User: A lone tryptophan sits in a binding site otherwise made largely of strands and loops, on a LysM domain protein from Chloracidobacterium. How does this 66-residue minibinder meet that surface?

Target: MSATEKYRALIDMAHRHGVANFSASEENGVLTLSGSTTDAVQQEMLKAWQIIDPSLSAGDLVFAITADGQGSGQTYTVKPGDTLSRIAAQYGTTWQNIYEHNRDTIKNPDLIYPGQVIRIP

Starting binder: SEEARLARIIARFMAKLRRTGDPRGAAVVFNKAATEIREKIKNSRLARLGLETIKAEYKRIRREQQ

A model of the two together, with the target as the first chain:
Amino acid sequence: MSATEKYRALIDMAHRHGVANFSASEENGVLTLSGSTTDAVQQEMLKAWQIIDPSLSAGDLVFAITADGQGSGQTYTVKPGDTLSRIAAQYGTTWQNIYEHNRDTIKNPDLIYPGQVIRIP
Amino acid sequence: SEEARLARIIARFMAKLRRTGDPRGAAVVFNKAATEIREKIKNSRLARLGLETIKAEYKRIRREQQ
């Protein structure tokens, strides 16, 4: 069974979740997965990988997908009492990641306002 | 600093990658580097930079092993 067949579930997840610039290439028995996606999708793919190869040491997969571009495809409207930390926890990411992807509208990560619309990367 | 921590991680894993003699060994070393970066580098931009740096070296080594 090829590495591509063994890890088909990861390839399917990448397509379903719209991993940006996704590439899957197998050479010398090693499948390389590249692309960029959200923290949440990356973590789901890492969990699926660990189900297939619990030690992450079979050496037949290179997981080169970064969590750097696209959010859940969602925006979030800030409510009274919100902080970036609490919002980030709700979406399985970090406040730093939210801040970095909203630098056009958030000038101080400690100052967000009810009604403000932010992107969830 | 996280920059210094990342630099130490990169230096260690670059050396390990260059010593691999086979594609599966290189894949294991790459994945260990990526895991350590994800666990230890909280700033997402720095983590992406580190991963891209190790990925570039992995690709270079893979081409040489062809």

Model: All structures and binding effects here are computed predictions, not experimental results. In the binder's second helix, Asn31 rests against that tryptophan, target Trp49, while Phe30 lies over target Val62 and Ala64. The third helix runs along the target's strands toward Asp68. Each variant is compared with the parent, the best design so far, and every replacement is in the binder.

User: What does Thr35→Ala do?

Model: Thr35, in the second helix, has no lasting contact with the target. Predicted affinity rises, and this variant becomes the parent. Ala35 has no such contact either, so the interface doesn't explain the gain, though alanine's preference for helices may contribute.

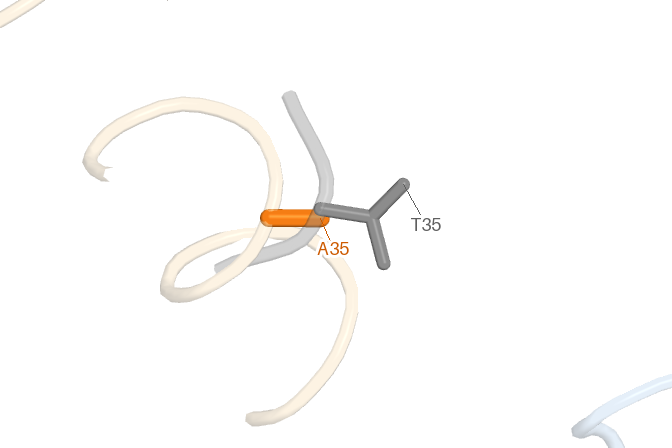
Thr35→Ala, with the old side chain gray and the new one orange; target residues, blue in close-ups, are too distant to appear here. Throughout, dashed lines are the polar contacts of just the one model drawn; the text follows the consensus of the predictions, so the two can differ.

User: And Arg48→Lys + Lys55→Phe?

Model: Both are in the third helix, where Arg48 forms a salt bridge with target Asp68 and Lys55 grazes target Ser34 and Ala64. The variant is predicted to bind much more tightly, and both replacements carry forward. Lys48 lies against target Thr66 and Asp68, and Phe55 covers target Thr32, Ser34 and Ala64. A flat ring plausibly suits these small strand residues, but this pair alone can't apportion the credit.

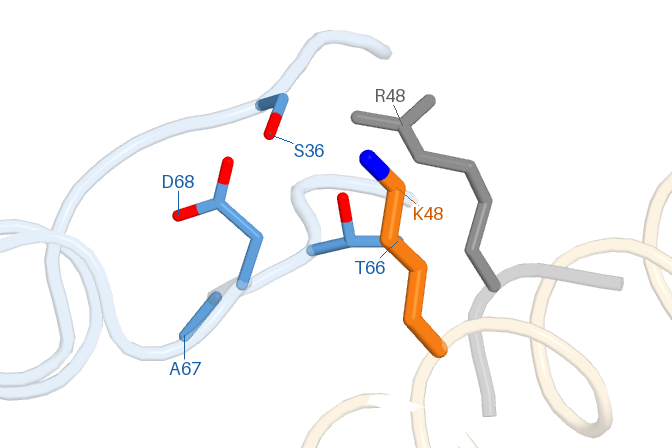
Arg48→Lys beside target Ser36, Thr66, Ala67 and Asp68.

User: What about Ser44→Tyr?

Model: Ser44, in the third helix, brushes target Ala67, Asp68 and Gly69. Predicted affinity is about the same, so the parent stays. Tyrosine meets those residues more fully, which suggests that extra contact at this edge is worth little.

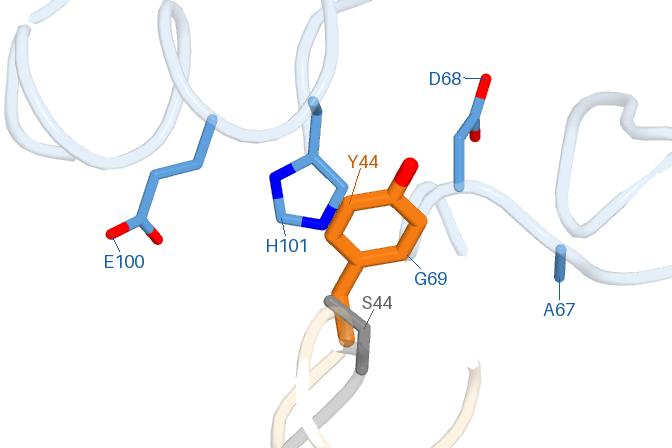
Ser44→Tyr with target Ala67, Asp68, Gly69, Glu100 and His101.

User: How does Arg38→Trp + Phe55→Trp fare?

Model: Arg38, in the second helix, leans on target Leu46, while Phe55 covers target Thr32, Ser34 and Ala64. Predicted affinity falls sharply, and the parent is kept. Trp38 meets target Gln42 instead, and Trp55 loses Ser34. Binder Arg24 also loses its hydrogen bond to the backbone of target Ala58, and binder Lys48 leaves target Thr66. The bulky rings may disturb the wider fit, though either could be responsible.

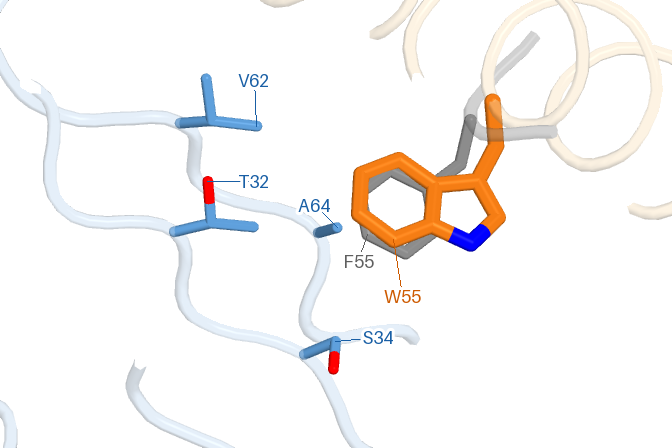
Phe55→Trp with target Thr32, Ser34, Val62 and Ala64.

User: What happens with Gly21→Arg + Leu51→Asn?

Model: Gly21 is in a loop without steady target contact, and Leu51, in the third helix, touches target Ala64 and Thr66. Predicted binding is essentially unchanged, and neither replacement is kept. Arg21 finds no partner, and Asn51 retains only Thr66, so leucine's contact with Ala64 seems dispensable.

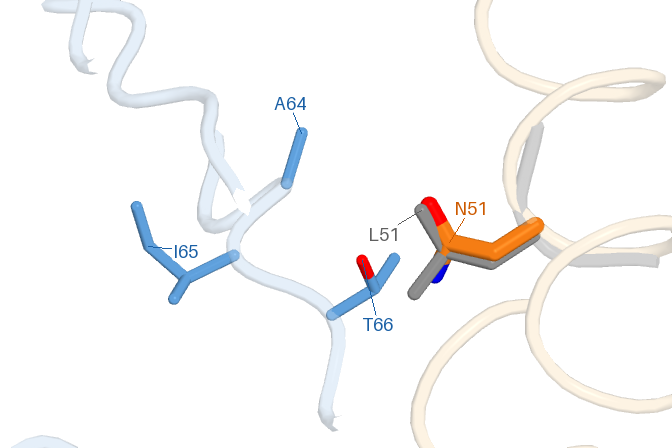
Leu51→Asn near target Ala64, Ile65 and Thr66.

User: And Asn43→Val + Arg60→Glu?

Model: Neither Asn43, in a loop, nor Arg60, in the third helix, engages the target consistently. Predicted affinity holds level, and the parent stands. The new side chains also stay off the interface, which may be why even a charge reversal is tolerated.

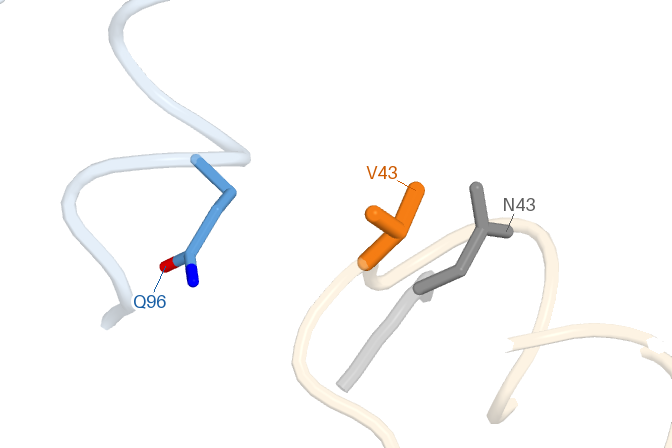
Asn43→Val with target Gln96.

User: What does Ser44→Pro do?

Model: The serine lightly touches target Ala67, Asp68 and Gly69. Predicted affinity hardly moves, so serine stays. Proline settles against Gly69, and its rigid ring is probably acceptable this near the start of a helix.

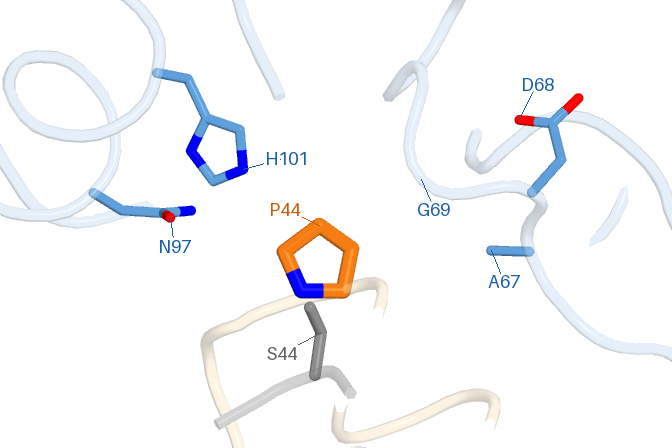
Ser44→Pro with target Ala67, Asp68, Gly69, Asn97 and His101.

User: How about Met14→Arg?

Model: Met14, in the first helix, makes no persistent target contact. The replacement is predicted to improve binding and joins the parent. Arg14 makes none either, and binder Leu51 loses its contact with target Ala64, so the contacts don't account for the gain. An effect on the binder's fold or overall charge is possible.

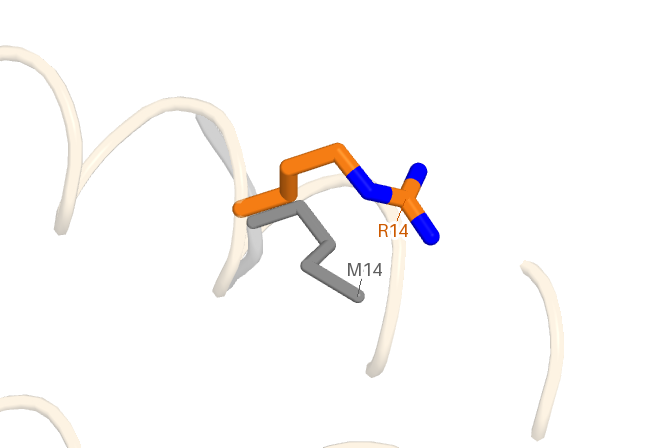
Met14→Arg, with no target residue near enough to be drawn.

User: And Pro23→Ser?

Model: Pro23, early in the second helix, rests on target Asn28. Predicted affinity is similar, and proline remains. Serine only skims target Asn28, Val30 and Gly59, so close packing here appears unnecessary.

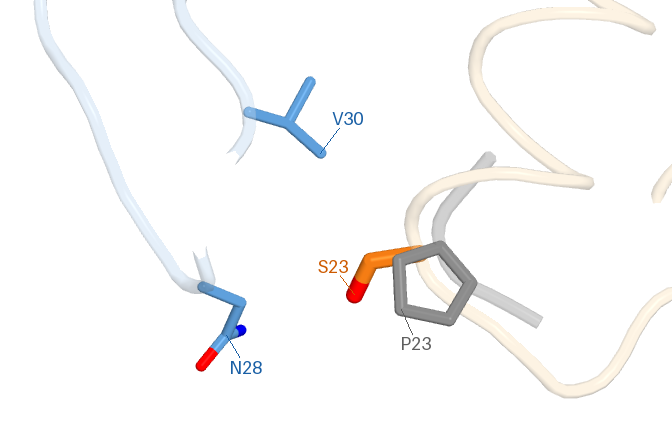
Pro23→Ser beside target Asn28 and Val30.

User: What comes of Arg24→His?

Model: Arg24, in the second helix, hydrogen-bonds to the backbone of target Ala58 and lies against Gly59. The variant is predicted to bind about equally well and is not adopted. Histidine touches target Gly29 and Gly59 and bonds to the Gly59 backbone, so one backbone bond may substitute for another.

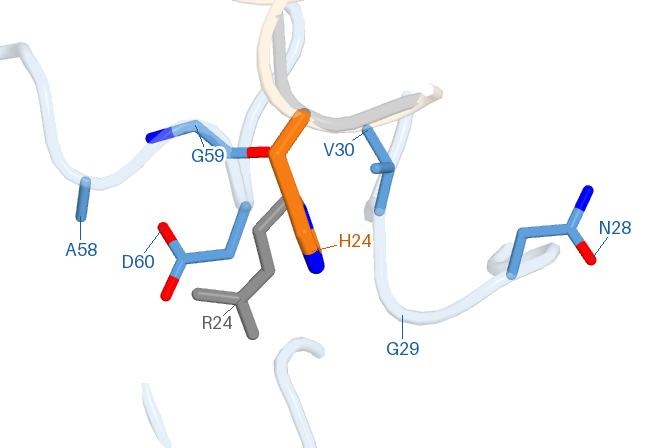
Arg24→His among target Asn28, Gly29, Val30, Ala58, Gly59 and Asp60.

User: What about Phe30→Trp + Leu51→His?

Model: Phe30 covers target Val62 and Ala64, and Leu51 now touches target Thr66. Predicted affinity decreases, so the parent stays. Trp30 keeps those contacts and adds a hydrogen bond to the backbone of target Phe63. His51 reaches target Ala64 and Thr66, while binder Lys48 loses Thr66. Crowding along the strand might outweigh the added contacts, but neither replacement is isolated.

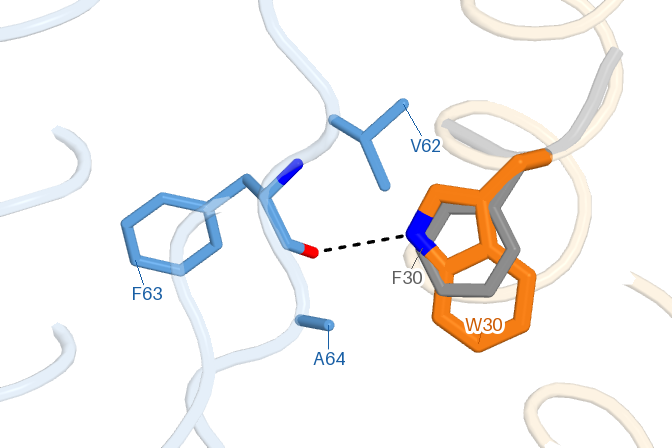
Phe30→Trp over target Val62, Phe63 and Ala64.

User: And Lys48→Ile + Phe55→Thr?

Model: In the parent, Lys48 hydrogen-bonds to target Ser36 and lies along Thr66 and Asp68, while Phe55 spans target Thr32, Ser34 and Ala64. The pair is predicted to impair binding and is dropped. The binder shifts position, with Ile48 just brushing target Ala67, Asp68 and Gly69, and Thr55 reaching only Ala64. Losing the ring's coverage is a plausible cause, though isoleucine may contribute.

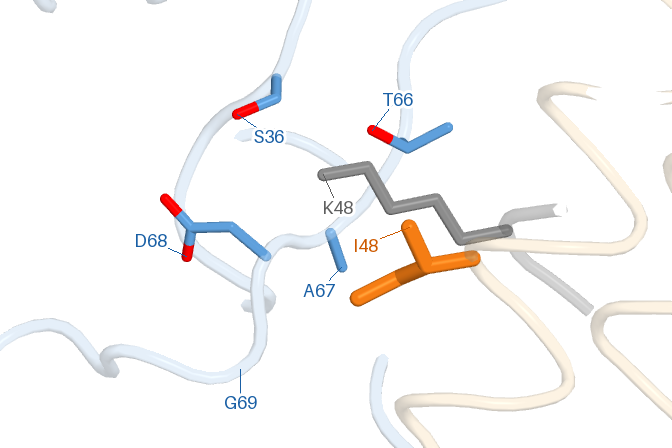
Lys48→Ile with target Ser36, Thr66, Ala67, Asp68 and Gly69.

User: How does Lys48→Phe fare?

Model: The lysine's target partners are again Ser36, Thr66 and Asp68. Predicted affinity is about level, and the parent is retained. Phenylalanine touches Thr66 and Asp68 without the Ser36 bond, and binder Glu52 gains a hydrogen bond to Thr66. The lost bond appears either minor or compensated.

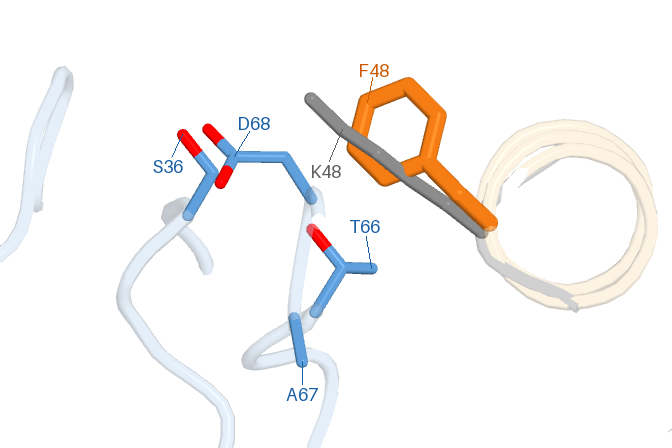
Lys48→Phe with target Ser36, Thr66, Ala67 and Asp68.

User: And Lys48→Arg?

Model: This restores the starting residue where lysine meets target Ser36, Thr66 and Asp68. Predicted binding shows no real change, so lysine stays. Arginine contacts only Asp68. Because undoing this half of Arg48→Lys + Lys55→Phe costs so little, that large gain most likely belongs to Phe55.

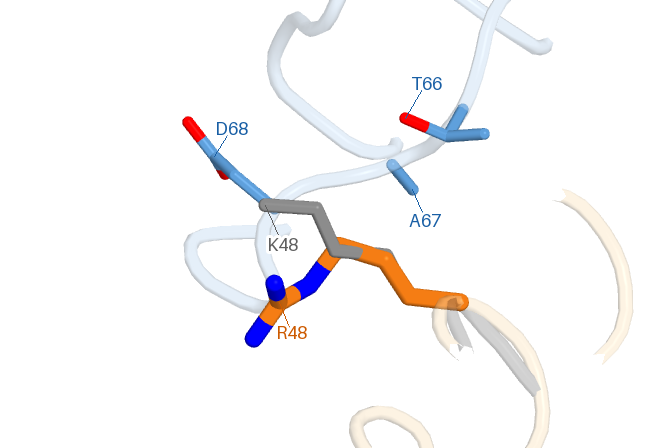
Lys48→Arg, with the old binder laid onto the new pose, beside target Thr66, Ala67 and Asp68.

User: What happens with Asn31→Ser + Leu51→Glu?

Model: Asn31 sits against target Trp49 and hydrogen-bonds to the backbone of Leu61 and Phe63, while Leu51 touches target Thr66. This variant is predicted to bind more weakly and is set aside. Ser31 loses those bonds and only grazes Trp49 and Leu61. Glu51 keeps Thr66, and binder Phe55 picks up target Val62. Serine is probably too short to replace an amide that both donates and accepts hydrogen bonds, although glutamate's charge may also matter.

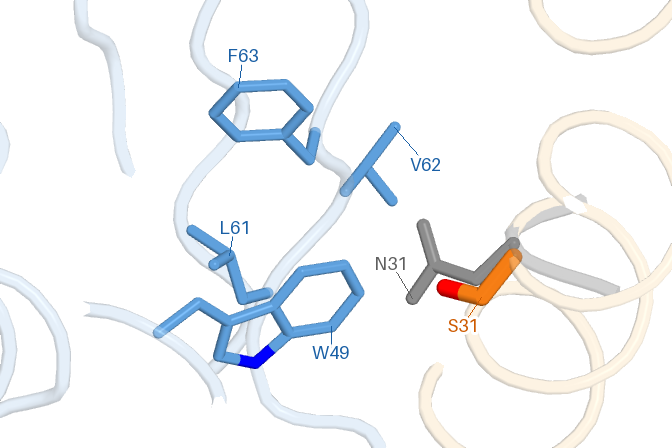
Asn31→Ser with target Trp49, Leu61, Val62 and Phe63.

User: What about Lys42→Arg?

Model: Lys42 is a loop residue with no regular target partner. Predicted affinity stays about the same, and the parent is unchanged. Arginine keeps the charge and likewise finds no partner.

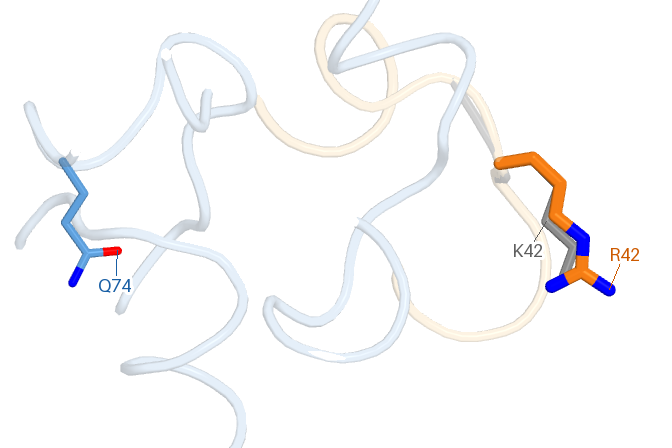
Lys42→Arg with target Gln74.

User: And Phe30→Leu?

Model: The Phe30 ring lies across target Val62 and Ala64. Predicted affinity falls steeply, so phenylalanine stays. Leucine holds Val62 but no longer reaches Ala64. As a single replacement, it suggests that this position needs the ring's reach and shape as well as a hydrophobic surface.

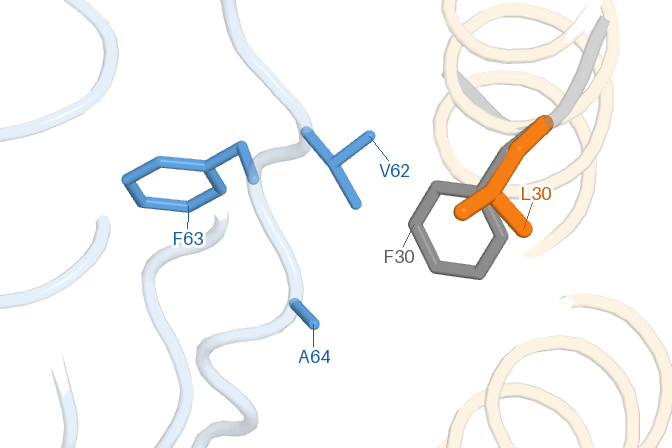
Phe30→Leu over target Val62, Phe63 and Ala64.

User: Which design is best overall?

Model: It carries Met14→Arg + Thr35→Ala + Arg48→Lys + Lys55→Phe. It is predicted to bind much more tightly than the start, and its interface is modelled with confidence.

Final binder: SEEARLARIIARFRAKLRRTGDPRGAAVVFNKAAAEIREKIKNSRLAKLGLETIFAEYKRIRREQQ

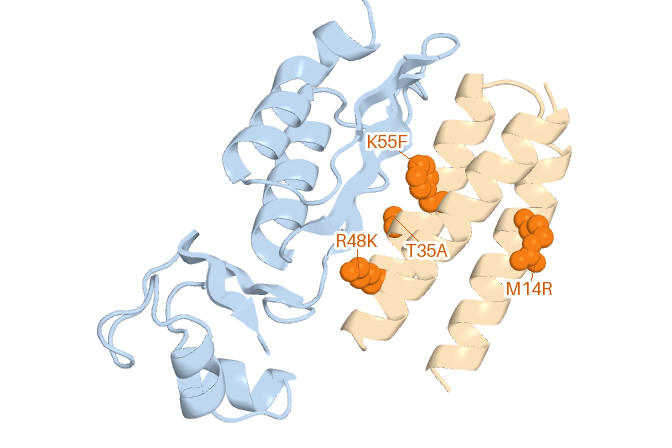
The whole final complex, with the target pale blue, the binder pale orange and side chains that differ from the start as orange spheres.

User: What does this target want from a binder?

Model: The predictions favor phenylalanine at binder positions 30 and 55, the first over target Val62 and Ala64, the second over target Thr32, Ser34 and Ala64. They also appear to favor Asn31, bonding to the target's strand backbone beside Trp49, though that evidence comes from a paired replacement. Binder Ala35 and Arg14 help without steady target contact.

Binder positions 23, 24, 44 and 48 accept different side chains with little predicted effect, and position 51 tolerates asparagine. The clearest thing to avoid is shrinking Phe30 to leucine. Paired replacements also argue, less cleanly, against threonine at 55, serine at 31 and tryptophan at 30, 38 or 55. Overall, the predictions favor rings sized to the target's strand surface and an amide that reaches its backbone, with no reward for bulk alone.